Researcher: This site on the SCP2 domain-containing protein from Oikopleura dioica mixes oily side chains with lysines and exposed backbone. How does a binder cover the grease while satisfying polar groups that would otherwise face water? We start from an 87-residue minibinder.

Target: MLRLTALARPVARAVTIRPLSVSVKNLLGSDAVFAKMENRIDAAAVAKVKGVFRFDIQEKKKTVKTWTADLKNGDGSLVEGEGTKPDVTIIVSDEDFVKLAAGELDAQKAFFSGKLKVKGNIMLSQKLGAILKN

Starting binder: NLGDKRAVVREVRRKFAGATPFAKFAANIFIREVKESPASAADLAERYIKRLKEFLELNDDELSEQEKRDIKRLVRVLEEIVRRYGN

In silico complex, binder last:
């Protein structure tokens, strides 16, 4: 314990969370969407999707956060940042991703209007709507 | 106008009914949007051409040669639609 113990600071014991060293500078609307997605990721979702999705969330055409949803291996996982090699990468603004998850924006129309860019297996991206639905 | 949109929908559906998966998907989404959107068939075609060319560039290494041929064929058909129905 540092000589600063006069300020009784609690020390988190045995937190095994993937690196908290990555400082999240902005609370994004998409953060809530990914939190819900994580709760829905399980072996059944893996069996249904069979793919790895990378999401590059943008503000003002700059990627500000990346997520990797592995719905191909094991019971699945969701990590912030780079994870398992993706089968498809979805590049979209934070605002538009929130609209997609809410059903307010059609993914196919978003792609052809330029709101959503896809690298890799675009046919797999059609399953994204099913994962994002409540 | 509605007559132009009907002609465009019929032509694209016919020409891409047996296309490779992405080209058929893109053609079907284009058809749906022509039917649903107030935008002209030519304006929609211009938008789709831009996105399809971008997709080809971004996915050159991932697409089969047959898929690339069908996507390029769709681009050419859409370019003709722009010529025939554009201002």
């Amino acid at each position: 314990m540092l000589r600063l113990t006069a300020l009784a600071r609690p020390v988190a014991r045995a937190v095994t969370i993937r690196p908290l060293s990555v400082s999240v500078k902005n609370l994004l609307g998409s953060d809530a969407v990914f939190a819900k997605m994580e709760n829905r990721i399980d072996a059944a979702a893996v069996a249904k999707v069979k793919g790895v999705f990378r999401f590059d969330i943008q503000e003002k055409k700059k990627t500000v956060k990346t997520w990797t949803a592995d719905l191909k291996n094991g019971d699945g996982s969701l990590v912030e940042g780079e994870g398992t090699k993706p089968d498809v990468t979805i590049i979209v603004s934070d605002e538009d991703f929130v609209k997609l998850a809410a059903g307010e924006l059609d993914a196919q129309k978003a792609f052809f209007s330029g709101k959503l860019k896809v690298k890799g297996n675009i046919m797999l991206s059609q399953k994204l709507g099913a994962i994002l639905k409540n | 106008n509605l007559g132009d949109k009907r002609a465009v929908v019929r032509e694209v559906r016919r020409k891409f009914a047996g296309a490779t998966p992405f080209a058929k998907f893109a053609a079907n989404i284009f058809i749906r949007e022509v039917k649903e959107s107030p935008a002209s068939a030519a304006d929609l075609a211009e938008r789709y051409i831009k996105r399809l060319k971008e997709f080809l560039e971004l996915n050159d290494d991932e697409l089969s040669e047959q898929e690339k041929r069908d996507i390029k064929r769709l681009v050419r058909v859409l370019e003709e639609i722009v010529r025939r129905y554009g201002n």

Modeller: Each trial alters the best design so far, the incumbent, and is compared with it. Every structure and shift in binding is computed, with no measurement to confirm it. Changes are always to the binder, and residues numbered above 87 belong to the target.

Researcher: Which way does E36D shift affinity?

Modeller: Neither way; predicted affinity is about the same, so the starting design stays. E36, on helix 2, forms a salt bridge with target K109 that the shorter aspartate loses. That bridge appears dispensable.

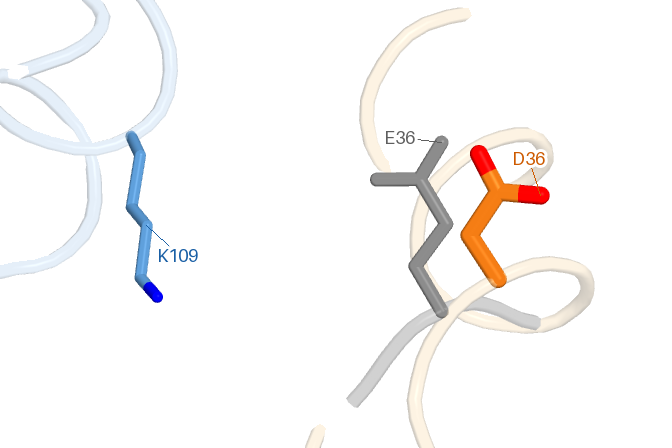
E36D beside target K109, with the old side chain gray, the new one orange and target residues blue. Throughout, dashed lines are the polar contacts of just the one model drawn; the text goes by what most predictions agree on, which may be fewer bonds.

Researcher: Would you keep P21G+F22Q or drop it?

Modeller: Keep it; predicted binding improves, making this the incumbent. Loop position 21 only grazes target M123 either way. On helix 2, F22 lies against target F111 and I122, whereas Q22 contacts I122 and M123 and hydrogen-bonds to the I122 backbone. Satisfying that backbone may help, but other contacts shift too, and neither change is tested alone.

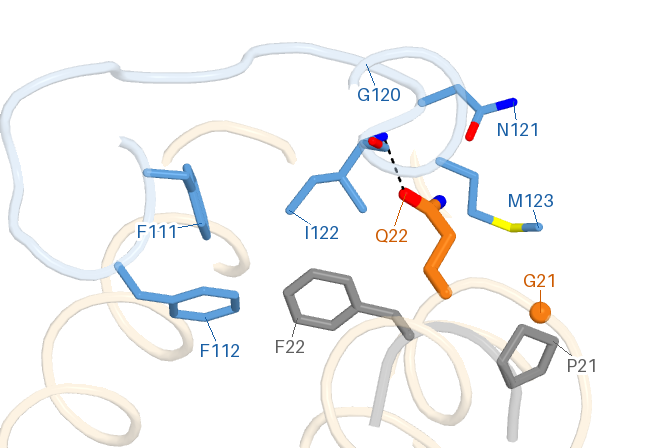
P21G+F22Q with target F111, F112 and G120 through M123.

Researcher: How should Q22V+F55G rank against the incumbent?

Modeller: Far below it in predicted binding, with no reliable bound arrangement. Valine cannot make the side-chain hydrogen bond of Q22, and glycine removes the helix 3 ring that meets target F111, V118 and I122. Glycine also tends to loosen helices. Either change could be responsible.

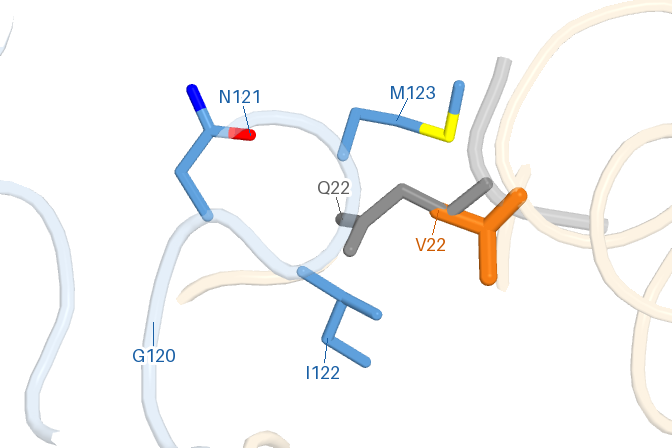
Q22V with target G120, N121, I122 and M123.

Researcher: Up, down or flat: how does R51F affect binding?

Modeller: Down, by prediction. R51, on helix 3, rests against target F111, F112 and G114. Phenylalanine trades G114 for I122, while binder L52 and F55 lose their contacts with the target's rings. The added ring may disturb its neighbours' fit.

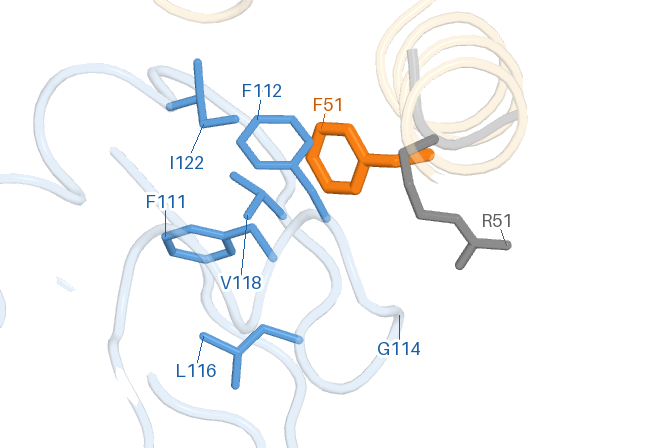
R51F with target residues including F111, F112, G114 and I122.

Researcher: Predict the direction in which Q22L moves affinity.

Modeller: Downward; affinity is expected to drop sharply. Leucine still touches target I122 but gives up the backbone hydrogen bond and the M123 contact. This single change suggests that the amide matters, even among such oily neighbours.

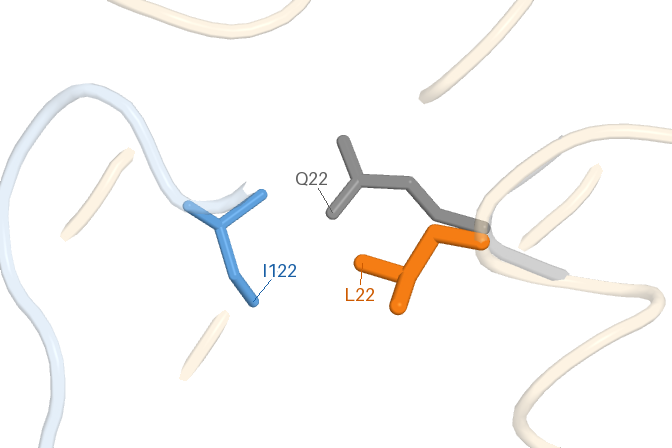
Q22L beside target I122, with the old binder laid onto the new pose.

Researcher: Is E62D one to keep or drop?

Modeller: Either way; modelled binding hardly shifts, and the incumbent stays. E62, on helix 3, lies along target K119 and pairs with its charge, while aspartate scarcely reaches it. Exposed salt bridges often add little because water competes for both partners, which may apply here.

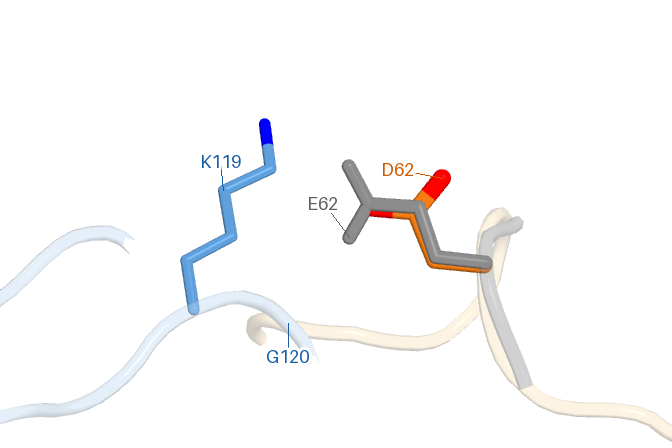
E62D with target K119 and G120.

Researcher: Where does Q22H+F25Y rank?

Modeller: Below the incumbent in predicted binding. H22 contacts target N121, I122 and M123 but lacks the backbone hydrogen bond. On helix 2, Y25 keeps the old ring's contacts with Q108, I122, M123 and Q126 and adds a hydrogen bond to S125. The loss at 22 may outweigh that addition, though tyrosine's own effect is unknown.

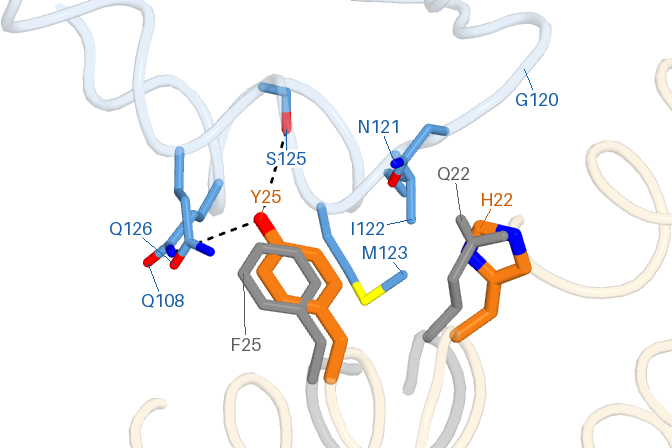
Q22H+F25Y with target residues including Q108, I122, M123, S125 and Q126.

Researcher: Up, down or flat for G21M+L52E?

Modeller: Down, and steeply, in the prediction. M21 settles against target M123, which binder Q22 stops touching. On helix 3, L52 contacts target F112, whereas glutamate only brushes F111. A charge beside those rings is plausibly costly, but the methionine could also contribute.

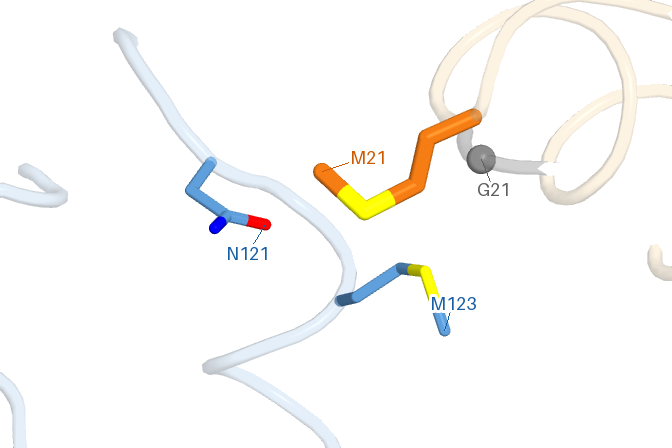
G21M with target N121 and M123.

Researcher: In which direction does N59I take affinity?

Modeller: Downward; a large drop is predicted, and no dependable complex emerges. N59, on helix 3, touches target K119 and hydrogen-bonds to the backbone of V118 and G120. Isoleucine has no polar side-chain atoms to replace those bonds, which probably explains the loss.

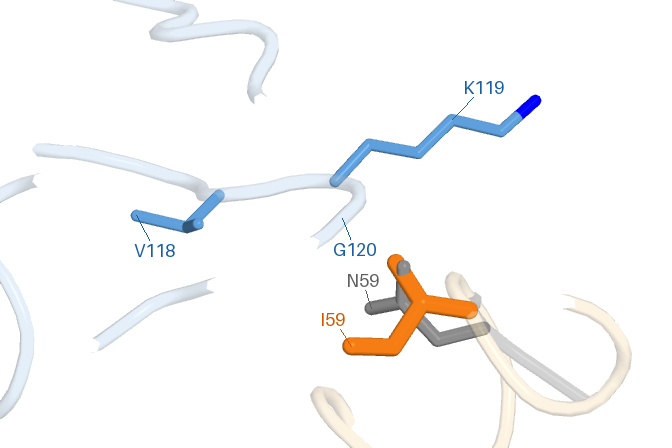
N59I laid onto the earlier design's pose, with target V118, K119 and G120.

Researcher: Would you keep N59W?

Modeller: Drop it; predicted binding suffers badly, and the binder's placement is again uncertain. Tryptophan can donate a hydrogen bond, but its bulky rings are unlikely to meet the target backbone as a small amide does.

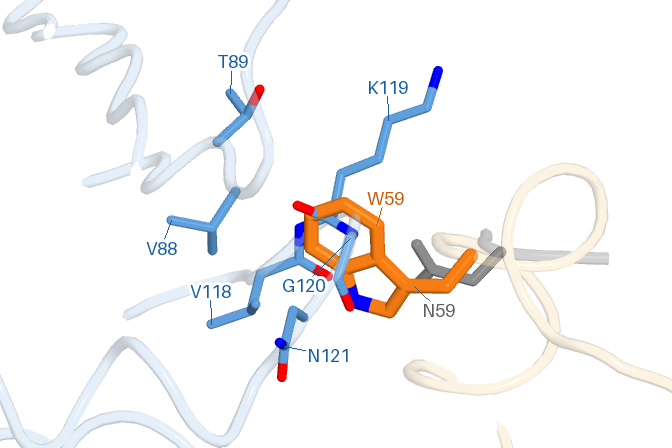
N59W laid onto the earlier design's pose, with target V88, T89 and V118 through N121.

Researcher: How does I29F rank against the incumbent?

Modeller: About level in computed binding, so I29 stays. This helix 2 residue sits against target Q108 and F112, and phenylalanine also reaches K109. Meanwhile, binder R32 and E36 lose their salt bridges to target D106 and K109. The gains and losses may cancel, or each may be minor.

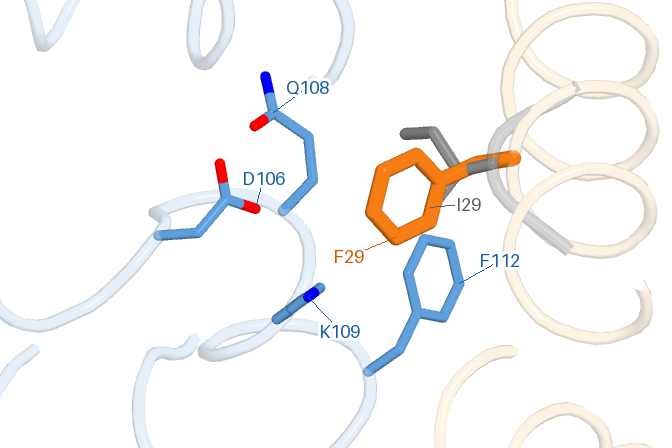
I29F with target D106, Q108, K109 and F112.

Researcher: Is binding up, down or flat with F25L+L58F?

Modeller: Down, as modelled. L25 keeps target I122, M123 and Q126 but loses Q108. On helix 3, L58 touches target K119, while F58 adds I91, K117, V118 and a backbone hydrogen bond to K119. That wider coverage may fail to repay the lost ring at 25, though the two effects cannot be separated.

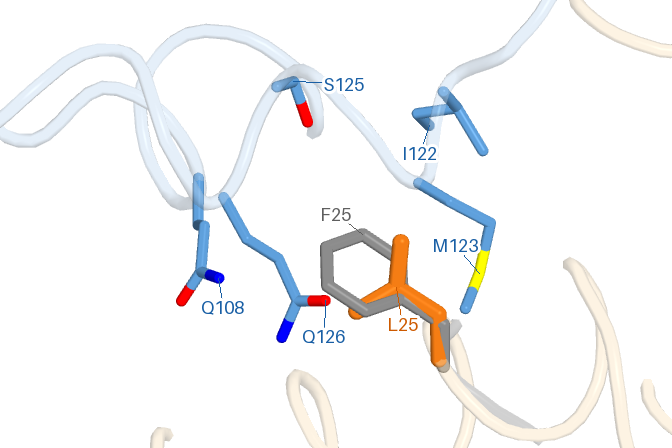
F25L with target Q108, I122, M123, S125 and Q126.

Researcher: Which way does affinity go with Y48W+N59H?

Modeller: Far downward in the prediction, with no trustworthy bound structure. In the incumbent, Y48 on helix 3 leans on target F112, and N59 bonds to the target backbone. Losing asparagine could be enough, given the earlier changes at 59, so this says little about tryptophan at 48.

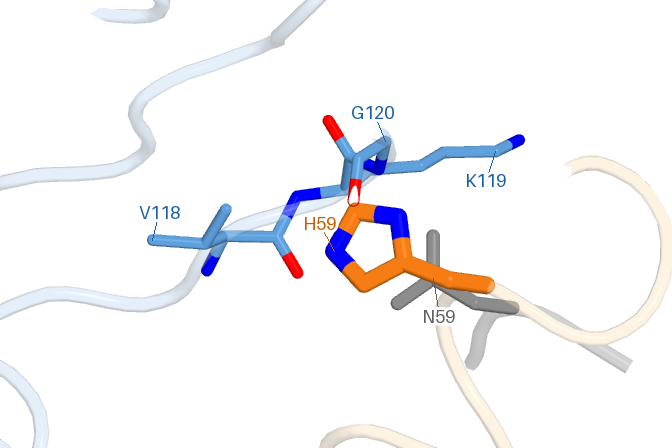
N59H laid onto the earlier design's pose, with target V118, K119 and G120.

Researcher: Keep or drop N59R?

Modeller: Drop it; expected binding is much weaker, and the complex cannot be placed reliably. Arginine is rich in hydrogen-bond donors, but it is long and would bring positive charge near target K119. The position seems to need asparagine's size and geometry as well as its polarity.

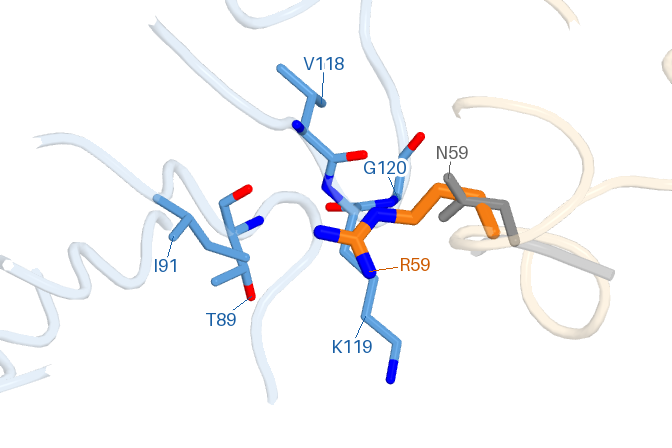
N59R laid onto the earlier design's pose, with target T89, I91 and V118 through G120.

Researcher: Where would you rank E33D+F55L?

Modeller: Far below the incumbent for predicted affinity. Position 33, on helix 2, only skims target K109 with either acid. L55 keeps target F111 but loses V118 and I122, and binder L58 leaves K119. Leucine underfilling the ring's space is the likelier cause, although this trial does not isolate it.

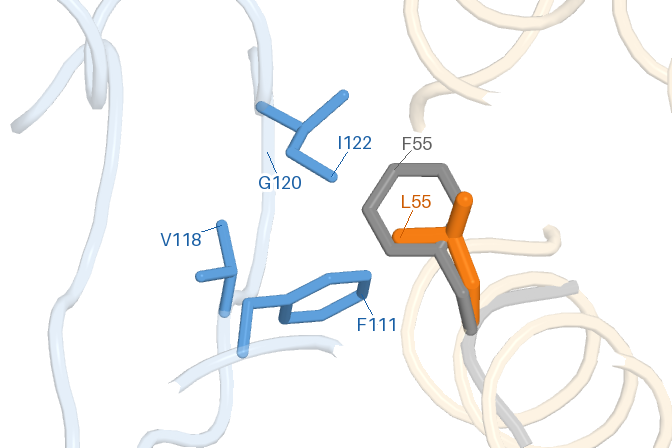
F55L with target F111, V118, G120 and I122.

Researcher: Up, down or flat: what does D4E do?

Modeller: Up, by a large predicted margin, and it becomes the incumbent. Position 4, on helix 1, makes no lasting target contact with either residue. Elsewhere, binder I29 gains target F111, and E33 gains F112 and a salt bridge to K109, while R51 loses F111 and L52 loses F112. Glutamate generally suits helices better than aspartate, but the contacts do not directly explain this gain.

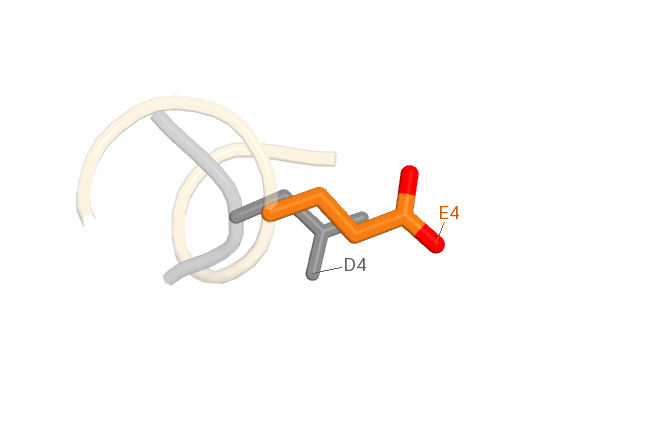
D4E, with no target residue close enough to be drawn.

Researcher: Predict the direction for R51K.

Modeller: Downward; computed affinity falls a long way. Lysine keeps the charge and the contact with target F112 but loses G114. The new contacts from binder I29 to F111 and E33 to K109 also go. Arginine's reach and flat tip may matter more than charge alone.

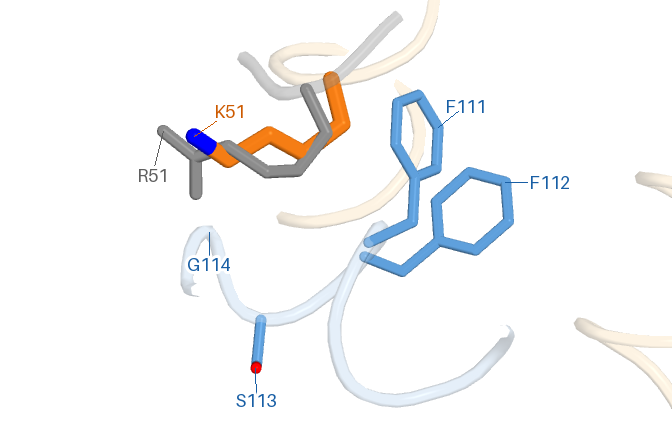
R51K with target F111, F112, S113 and G114.

Researcher: Would you keep or drop R51L+L58E?

Modeller: Drop it; modelled binding suffers greatly. L51 touches target F112 but misses G114, as phenylalanine and lysine do. E58 exchanges contact with target K119 for a salt bridge to K117, and binder F55 comes away from F111 and V118. Either change may be unsettling the central packing.

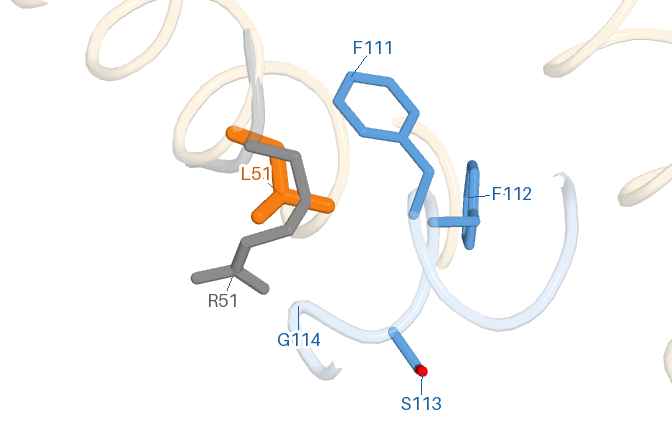
R51L with target F111, F112, S113 and G114.

Researcher: How should D60E rank?

Modeller: Roughly level with the incumbent in predicted binding, so D60 stays. Neither acid holds a target contact from this helix 3 position. The same substitution as at position 4 thus has a very different predicted effect here.

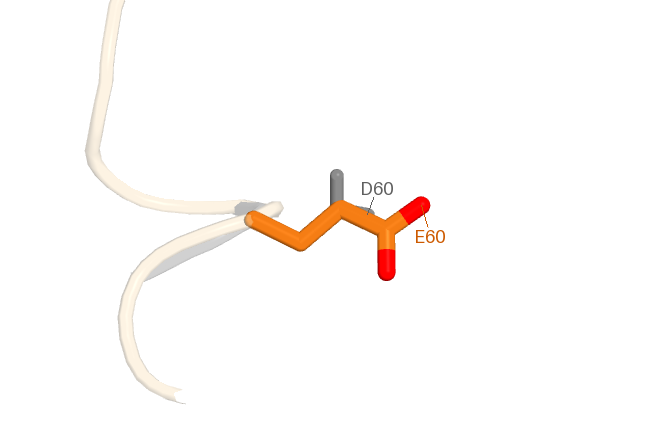
D60E, with no target residue near enough to be shown.

Researcher: Which design comes out best overall?

Modeller: The one carrying D4E+P21G+F22Q. It is predicted to bind far better than the start, and its interface is modelled with confidence.

Final binder: NLGEKRAVVREVRRKFAGATGQAKFAANIFIREVKESPASAADLAERYIKRLKEFLELNDDELSEQEKRDIKRLVRVLEEIVRRYGN

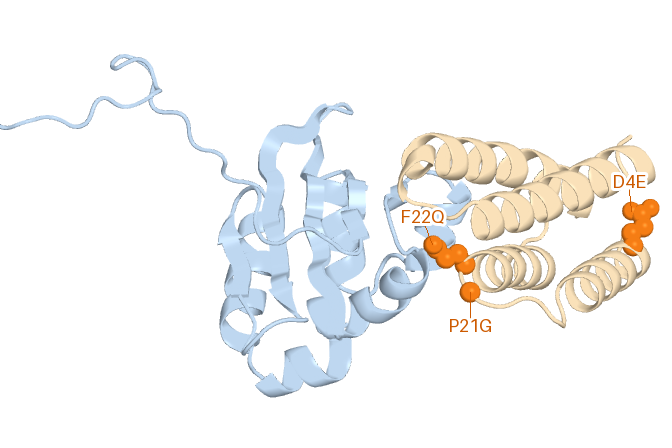
The final complex, with the target pale blue, the binder pale orange and side chains that differ from the start as orange spheres.

Researcher: What does this target want from a binder?

Modeller: The predictions favor close hydrophobic packing flanked by amides that bond to the target backbone. Q22 serves the backbone of target I122, and N59 that of V118 and G120. Aromatic F55 covers target F111, V118 and I122, and F25 covers I122, M123 and Q126, although the case for both rings rests on paired changes. I29 and Y48 meet target F111 and F112, with room for a ring at 29. Position 51 does best with arginine, reaching across F112 to G114. Away from the interface, glutamate is favored at 4, for unclear reasons.

The predictions argue against replacing either amide or R51, and less directly against shrinking the rings or placing an acid at 52 or 58. They tolerate shorter acids at 36 and 62, which suggests that these salt bridges to the target's lysines count for less than the backbone hydrogen bonds and the fit around its oily patch.